The target is a fimbrial protein from Enterobacterales, and the sequence used here may be only one domain of it: MMKTVLKATLITALITGPVLAADGNGKVQLSDLHFATAANGLQQIEGTGTNVSGGPVKTVIVKFNLLQNGAVIGNTAAMAENLEPGQQWKLQAPYDSITNKPDSFKVTELTVFNN
The starting design is a nanobody, numbered, like the target, sequentially along the chain shown: QVQLQESGGGLVQAGGSLTLSCAVSGLTSSIYYMGWFRQAPGKEREFVAAIKQSDGSTYYTDSVKGRFTISRDNAKNTVFLQMNSLKPEDTAVYYCAALTRRRIPGSSQPILNLYWGQGTQVTVSS

Backbone model:
Amino acid sequence: MMKTVLKATLITALITGPVLAADGNGKVQLSDLHFATAANGLQQIEGTGTNVSGGPVKTVIVKFNLLQNGAVIGNTAAMAENLEPGQQWKLQAPYDSITNKPDSFKVTELTVFNN
Amino acid sequence: QVQLQESGGGLVQAGGSLTLSCAVSGLTSSIYYMGWFRQAPGKEREFVAAIKQSDGSTYYTDSVKGRFTISRDNAKNTVFLQMNSLKPEDTAVYYCAALTRRRIPGSSQPILNLYWGQGTQVTVSS
């Protein structure tokens, strides 16, 4: 448990630019990650994802830990499918903001299927 | 509380076969994907195979295509990985993963959660 938690326990800096922390494969790049309120009032993480793999990407999943004062209080994820080479998508990762009041987040995983 | 329980790992000679299984319990949301990842010593965890719940579509990393087959028993929320023609480079801890989805009213984006098992060791000797 403790070793797995170290992967999830972020030695954290603010993640506001391109992120290759997930695996170093160079397949998907994340930028401009930040908290936002969606048009319907729900809280989410927003940003931009880009397929930089040179080929099509069938599925990408980005996992986030939600943090409050450095402690993990929850998690969420975002997903995109069928990205052509070079294609960007608007990343949106809503979370249950009734029970979670995070002050920061950390990308913990970036998972790409089919290449 | 969601739990993933892997089984089926072990020591096998090159060219041999193993079947991994993973049972999911404690779900409060529907499963969108299930899959397998692996982590070799000194390397980052990498994707192996996945199956999409809605249509049964399967996905494989290139190095295992034609040798590994992912399948699912929907009635029991169990996923399997049949590994044939095993090679020493397949040696790793294999992790089961489940991506769940919960819709929220007024949002086009569901809440997603990714859960992991504890891993099962696969060792392929030459």
Every structure and every binding outcome described below was computed from predicted interfaces; nothing has been measured in the laboratory.

The first variant carried a single edit to the starting design, L112F, in CDR3. It scored far below the start, which therefore stayed on as the running best. In the starting design, L112 rested against the target's A77, A78 and M79, and its backbone hydrogen-bonded to the backbone of A77. With phenylalanine there, the model no longer gave a trustworthy placement, so no new contacts can be read from it. A plausible reason is size: an aromatic ring is bulkier than leucine's side chain and may not fit where leucine sat against those small alanines.

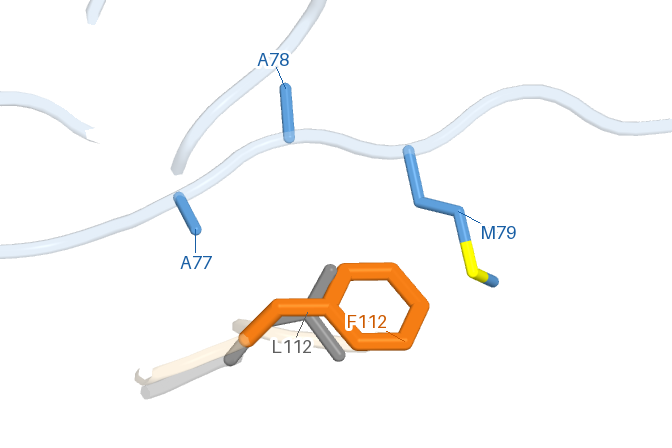
L112F laid onto the earlier design's pose, with the old side chain in gray, the new one in orange and the target's A77, A78 and M79 in blue. Here and below, any dashes link polar atoms that lie close in one sampled model; a bond that most other predictions lack is treated as absent in the text.

The next variant tested G106T, also in CDR3. Computed binding went down by a large margin, and the edit was dropped. G106 has no side chain to offer; its part in the interface was a hydrogen bond from its backbone to the target's N40. Threonine could in principle make the same backbone bond, but the prediction did not settle on a dependable arrangement. The likeliest explanation is that threonine's added bulk was unwelcome at a spot where the loop ran close to the target.

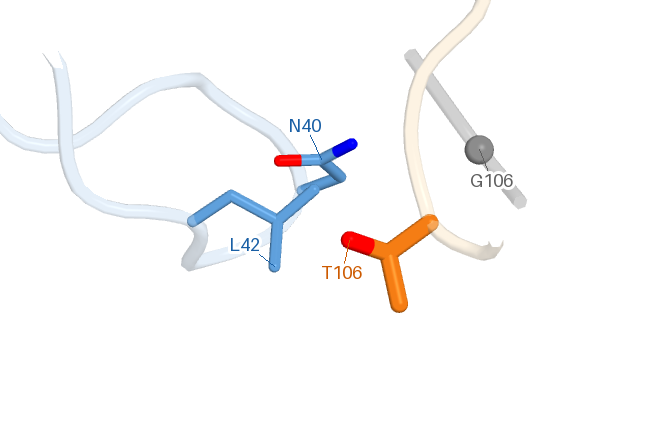
G106T laid onto the earlier design's pose, with the target's N40 and L42.

Y59L moved the test to CDR2. The score was essentially unchanged, so the edit was not kept and the starting design remained the running best. Y59 had lain against the target's K58 and N114; the leucine kept K58 and touched F113 instead of N114. Elsewhere, the binder's Y33 lost its hydrogen bond to the target's T59. Leucine is greasy enough to sit against F113, which may have offset what was lost, at least in this version of the binder.

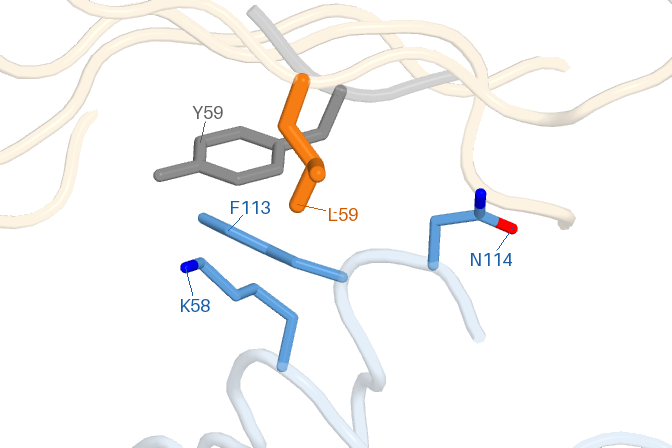
Y59L, with the target's K58, F113 and N114.

Y33H, in CDR1, came next, and the modelled interface deteriorated severely. The running best did not change. Y33 had been a busy residue: it lay against the target's T59, M79 and F113 and hydrogen-bonded to T59 and E81. Histidine also has a ring, but a smaller and more polar one, and the model could not place the variant with any certainty. It seems reasonable to infer that histidine is too polar to replace tyrosine beside M79 and F113.

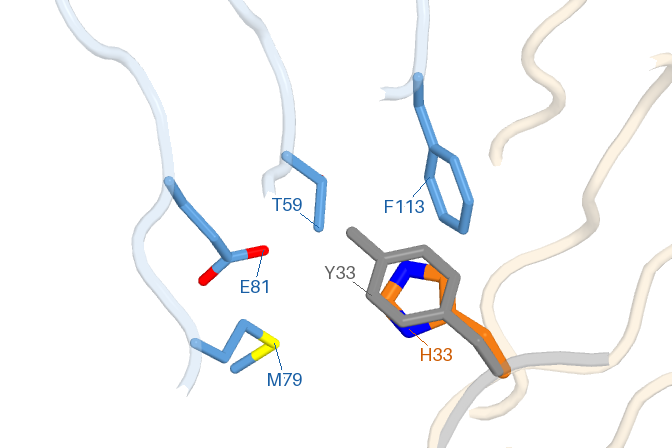
Y33H laid onto the earlier design's pose, with the target's T59, M79, E81 and F113.

The following variant combined Y33F + S108D + N113K, one edit in CDR1 and two in CDR3. It scored above the starting design and became the new running best, with all three edits carried forward. F33 still lay against T59, M79 and F113, but without tyrosine's hydroxyl it gave up the hydrogen bonds to T59 and E81. Position 108 had no steady contact with the target before or after. N113 had hydrogen-bonded to the target's N75, while K113 only grazed it. The binder also shifted slightly, bringing Y59 against F113 and costing L114 its backbone hydrogen bond to K63. On balance more listed contacts were lost than gained, so the contacts do not explain the improvement, and it cannot be assigned to any one of the three edits.

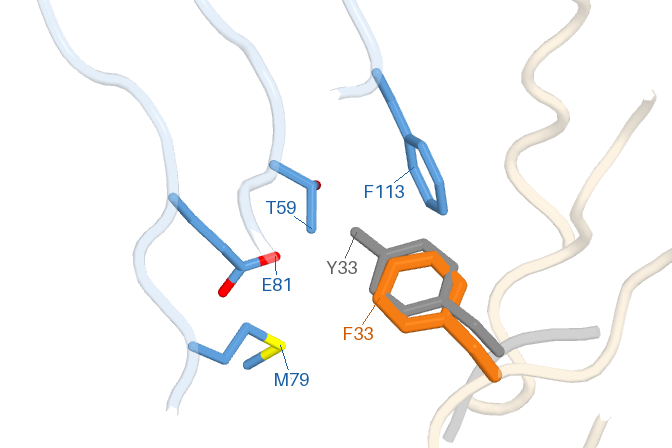
Y33F, with the target's T59, M79, E81 and F113.

On this new running best, Y32P + I104L + K113L were tried together. The variant scored far below it, and none of the three was kept. Y32, in CDR1, had lain against M79 and hydrogen-bonded to E81; I104, in CDR3, had rested against L42; K113 had made only slight contact with N75. None of these contacts could be followed afterwards, because the predicted placement was unreliable. Proline has neither the ring nor the hydroxyl that Y32 used, which makes Y32P a natural suspect, but the three edits were never separated.

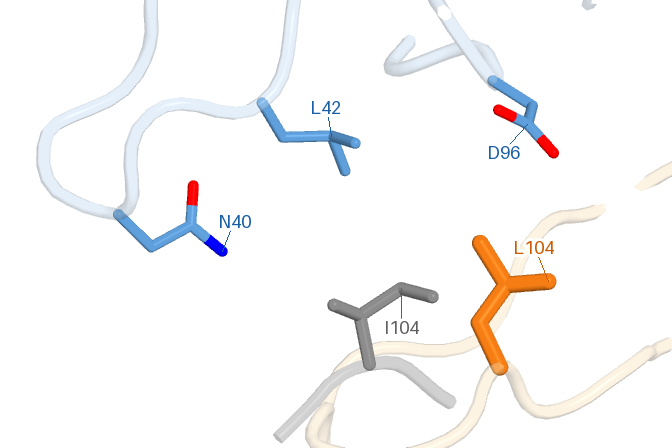
I104L laid onto the earlier design's pose, with the target's N40, L42 and D96.

L99G + S107V + L112V, all in CDR3, formed the next variant. Computed binding fell sharply, and the running best stood. L99 had lain against the target's I61, S107 had just brushed N40, and L112 had kept its place over A77, A78 and M79 with its backbone bonded to A77. The model lost its grip on the whole arrangement. Two of the edits trimmed greasy side chains, and glycine removed one altogether, so a loss of hydrophobic contact is a fair guess. How much each edit contributed is unknown.

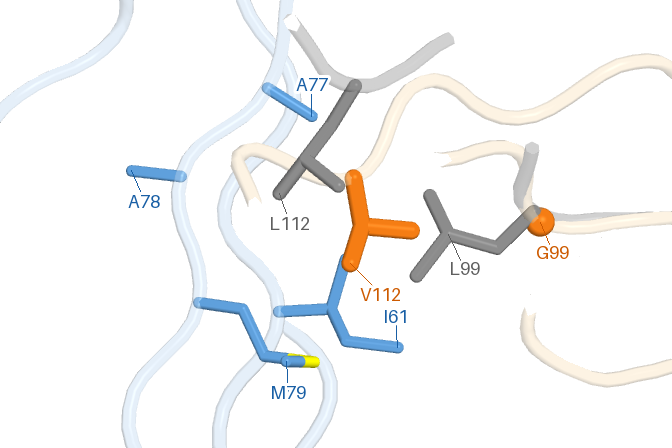
L112V and L99G laid onto the earlier design's pose, with the target's I61, A77, A78 and M79.

Phenylalanine returned to position 112 in T58V + I111L + L112F. The modelled interface again became much worse, and the running best was retained. T58, in CDR2, had made only marginal contact with the target's N115. I111 had a larger role, lying against L42, P94 and Y95, and L112 sat on its usual alanine patch. No believable pose came out of the combination. The result agrees with the earlier test of L112F alone, where the ring's bulk was the suggested problem, though T58V and I111L may have added harm of their own.

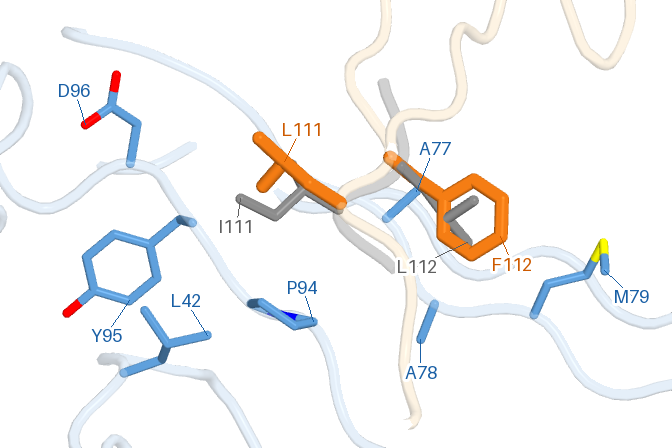
L112F and I111L, with the target's L42, A77, A78, M79, P94, Y95 and D96.

P105L, a lone edit in CDR3, followed. It scored below the running best, a clear loss but not a collapse, and P105 was restored. The proline had only skimmed the target's N40, and the leucine did the same, so the contacts give no reason for the drop. Proline is more rigid than leucine, and the edit may have loosened the loop between I104 and G106, but that is only a possibility.

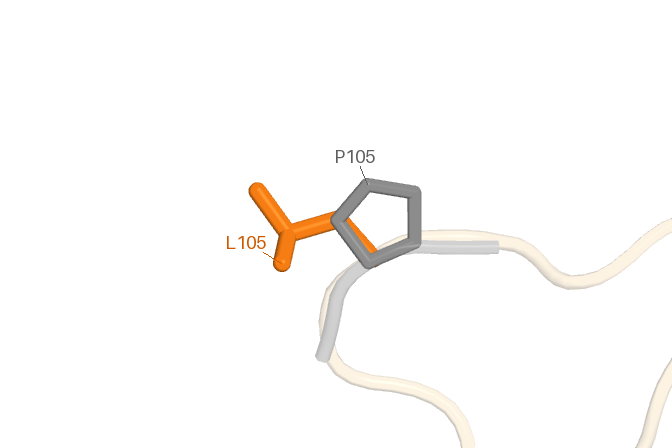
P105L, in a region where no target residue is close enough to be drawn.

Another combination, Y32A + L99Y + P110V, touched CDR1 once and CDR3 twice. It scored far below the running best, which was left as it was. Before the edits, Y32 lay against M79 and hydrogen-bonded to E81, L99 rested on I61, and P110 came only lightly near P94. The variant had no pose firm enough to compare. Alanine, like the proline tried earlier at position 32, lacks the ring and hydroxyl behind those contacts, and that may have hurt. The swap of leucine for a larger, more polar tyrosine at 99 could equally be to blame.

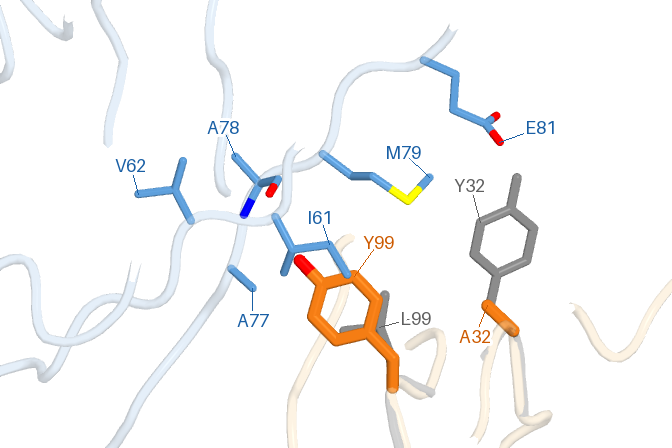
L99Y and Y32A laid onto the earlier design's pose, with the target's I61, V62, A77, A78, M79 and E81.

K113E then reversed the charge at a CDR3 position that had already gone from asparagine to lysine. Computed binding went up, and E113 joined the running best. Where K113 had scarcely reached the target's N75, E113 lay against it. That local gain came with losses elsewhere: Y32 no longer hydrogen-bonded to E81, F33 moved off T59, and L112 moved off M79. Since this was a single edit, the improvement belongs to it, but closer contact with one asparagine seems a thin explanation beside three lost contacts. Most of the reason remains unclear.

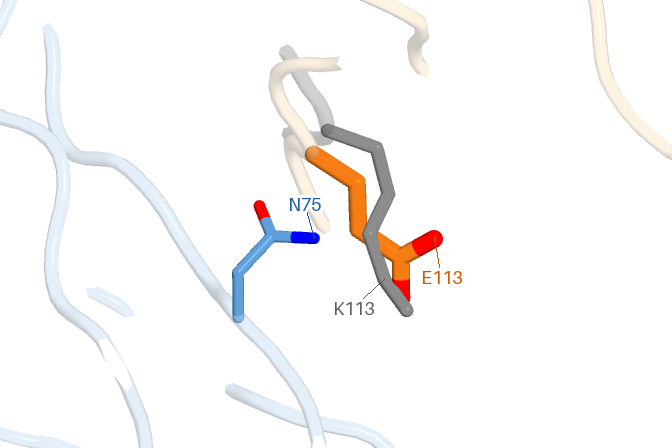
K113E, with the target's N75.

The neighboring residue was next, with L114A. The variant scored above the running best and replaced it. L114 had lain against the target's K63, and its backbone had by this point formed a hydrogen bond to N75. A114 kept both. Alanine is much smaller than leucine, so one may infer that the extra bulk was not needed beside a charged lysine, whose end is polar. The unchanged contacts neither prove this nor show where the gain arose.

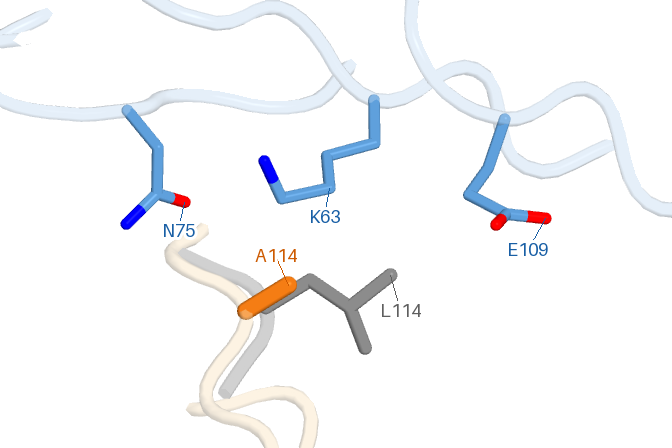
L114A, with the target's K63, N75 and E109.

Attention returned to position 112 with L112G, this time as a single edit. The modelled interface deteriorated drastically, and leucine was kept. In the running best, L112 lay against A77 and A78, while its backbone bonded to T76 and to the backbone of A77. G112 had no steady contact with the target at all, and the binder settled in a different pose. Glycine has no side chain to cover the alanines, and losing that greasy anchor probably helped to dislodge the loop.

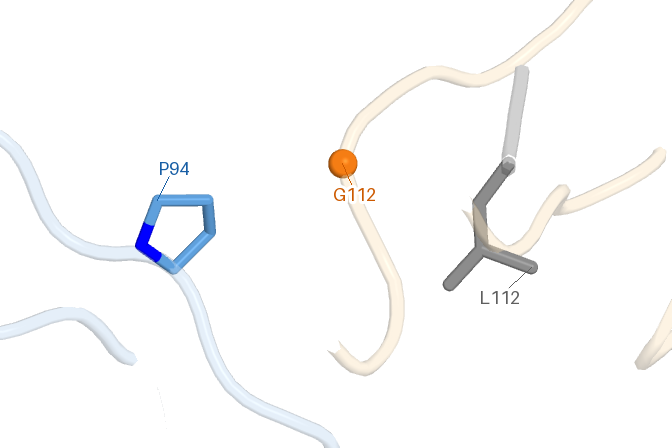
L112G, with the old binder laid onto the new pose and the target's P94 shown.

L112I was a much gentler edit at the same place, since isoleucine has the same number of carbons as leucine and differs only in where it branches. Even so, it scored below the running best, plainly though not drastically, and was not adopted. I112 preserved the backbone bonds to T76 and A77 and still lay against A77, but it exchanged A78 for M79. I104 also gained contact with L42. With so much retained, the contacts do not account for the loss; perhaps leucine's shape simply suits the alanines better.

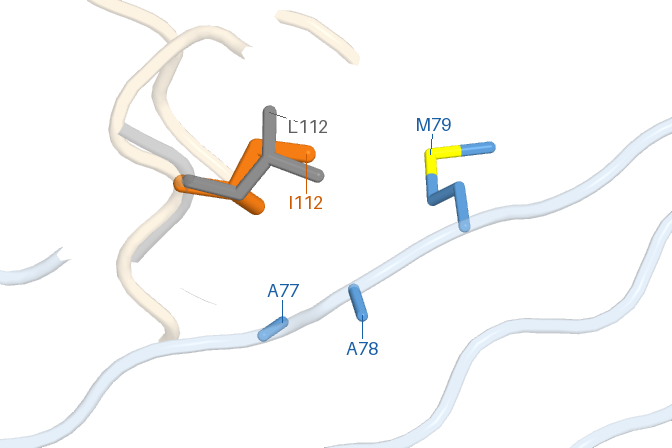
L112I, with the target's A77, A78 and M79.

F33V + G106H + S107L made up the next variant, with one edit in CDR1 and two in CDR3. Its score was far below that of the running best, which carried on without them. F33 had lain against M79 and F113, G106 had its backbone hydrogen bond to N40, and S107 had only a glancing contact with N40 and L42. No new contacts could be read with confidence. As with G106T, the edit at 106 put a side chain where there had been none, and histidine's is larger still. That may have been the main fault, but valine's loss of the aromatic ring at 33 is also a candidate.

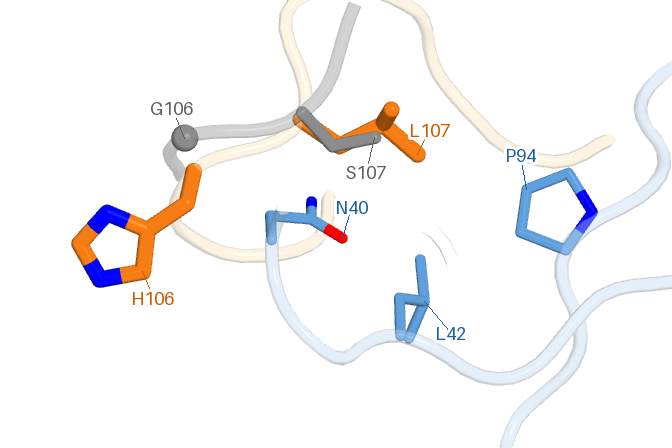
S107L and G106H laid onto the earlier design's pose, with the target's N40, L42 and P94.

F33N tested position 33 by itself. Computed binding dropped a long way, and F33 stayed. The phenylalanine had rested against the target's M79 and F113, both hydrophobic. Asparagine is small and polar and has no ring, so it is poorly matched to those neighbors, and the model found no convincing placement for the variant. Histidine's failure at this position fits the same inference.

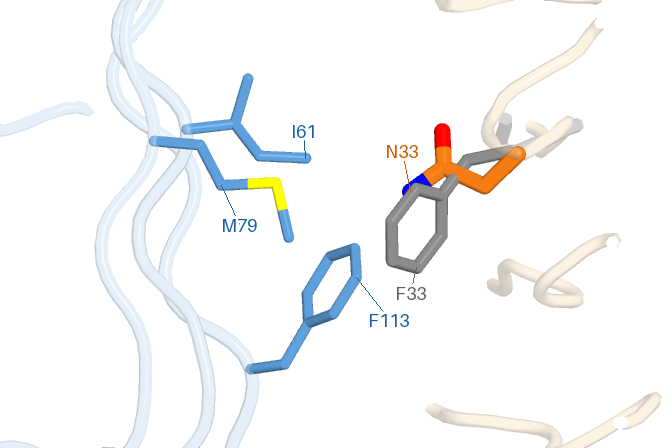
F33N laid onto the earlier design's pose, with the target's I61, M79 and F113.

R102K + I111S + A114W altered three CDR3 positions at once. The variant scored far below the running best, and all three edits were set aside. R102 had formed a salt bridge with the target's D96, I111 had lain against P94 and Y95, and A114 had rested against K63 with its backbone bonded to N75. The resulting pose was too uncertain to show what became of them. Lysine keeps the positive charge at 102, whereas serine removes most of the greasy surface at 111 and tryptophan puts great bulk at 114. Either of the latter two could explain the fall, but the variant does not say which.

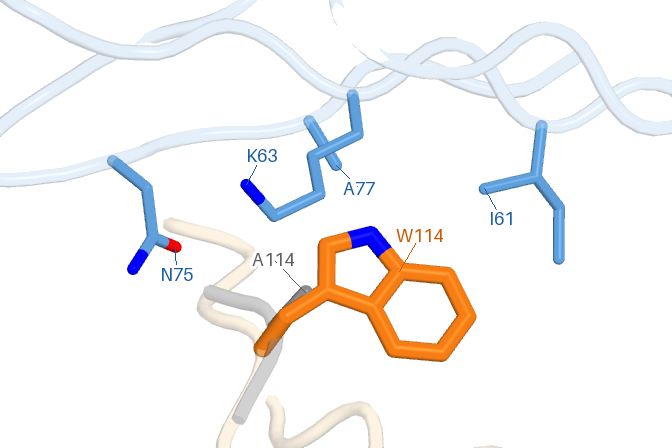
A114W, with the target's I61, K63, N75 and A77.

Y59L was then tried again, now on a running best that carried F33, D108, E113 and A114. This time the score fell far below the running best, and Y59 was kept. The tyrosine had lain against the target's F113 and N115; the leucine held on to F113 only. The binder shifted, F33 lost M79, and R45, in the framework, lost its salt bridge with E109. The same edit had made almost no difference in the starting design, so the value of Y59 seems to depend on its surroundings. One possible reading is that the larger, partly polar tyrosine helped to hold the later pose in place.

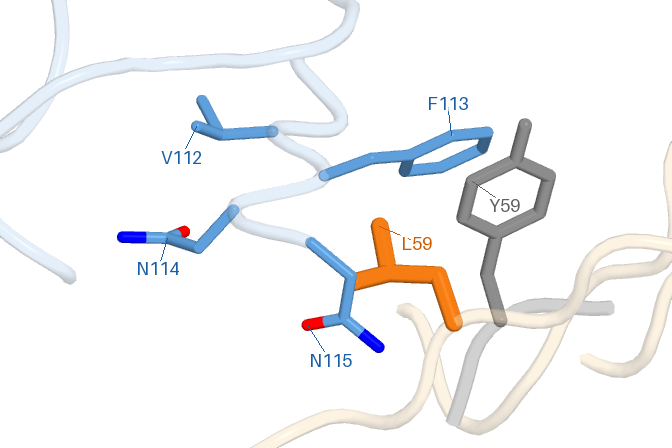
Y59L, with the target's V112, F113, N114 and N115.

The best design overall was the one that gained L114A. It differs from the start by Y33F, S108D, N113E and L114A, and its computed score is far above the start's, though its predicted interface is only moderately confident: QVQLQESGGGLVQAGGSLTLSCAVSGLTSSIYFMGWFRQAPGKEREFVAAIKQSDGSTYYTDSVKGRFTISRDNAKNTVFLQMNSLKPEDTAVYYCAALTRRRIPGSDQPILEAYWGQGTQVTVSS

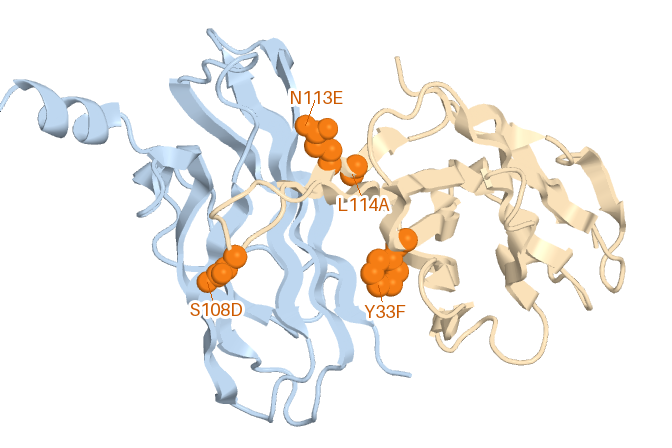
The whole final complex, with the target in pale blue, the binder in pale orange and the side chains that differ from the start as orange spheres.

What this target appears to want, as far as the predictions go, is a hydrophobic center framed by a few charged contacts. Position 112 matters most clearly. The predictions favor leucine there, against A77 and A78: phenylalanine and glycine each failed badly alone, isoleucine was milder but still worse, and valine failed in a group. Position 33 calls for a large, greasy aromatic ring beside M79 and F113. Histidine and asparagine were heavily penalized, and phenylalanine did well in a combination that leaves its own share unknown.

Position 106 is best left as glycine, with its backbone bonded to N40; threonine alone was strongly disfavored, and histidine failed in company. Tyrosine is the safer choice at 59, although its importance emerged only in the later design. At 113, glutamate was favored over lysine, and at 114 alanine over leucine, while proline at 105 was favored over leucine for reasons the contacts do not reveal.

Other positions deserve respect with less certainty, because they were changed only in groups. Y32 against M79, L99 against I61 and I111 against P94 and Y95 supply further hydrophobic contact. R102 pairs with the target's D96. K52 and R45, which were never edited, pair with E81 and E109, so positive charge facing these acidic residues looks worth keeping. The edits to avoid are those that put polar or undersized side chains at 33, bulk at 106, or anything but leucine at 112. A final caution comes from Y59L: an edit that looks harmless in one design may be costly in a later one, so it is worth testing again as the design changes.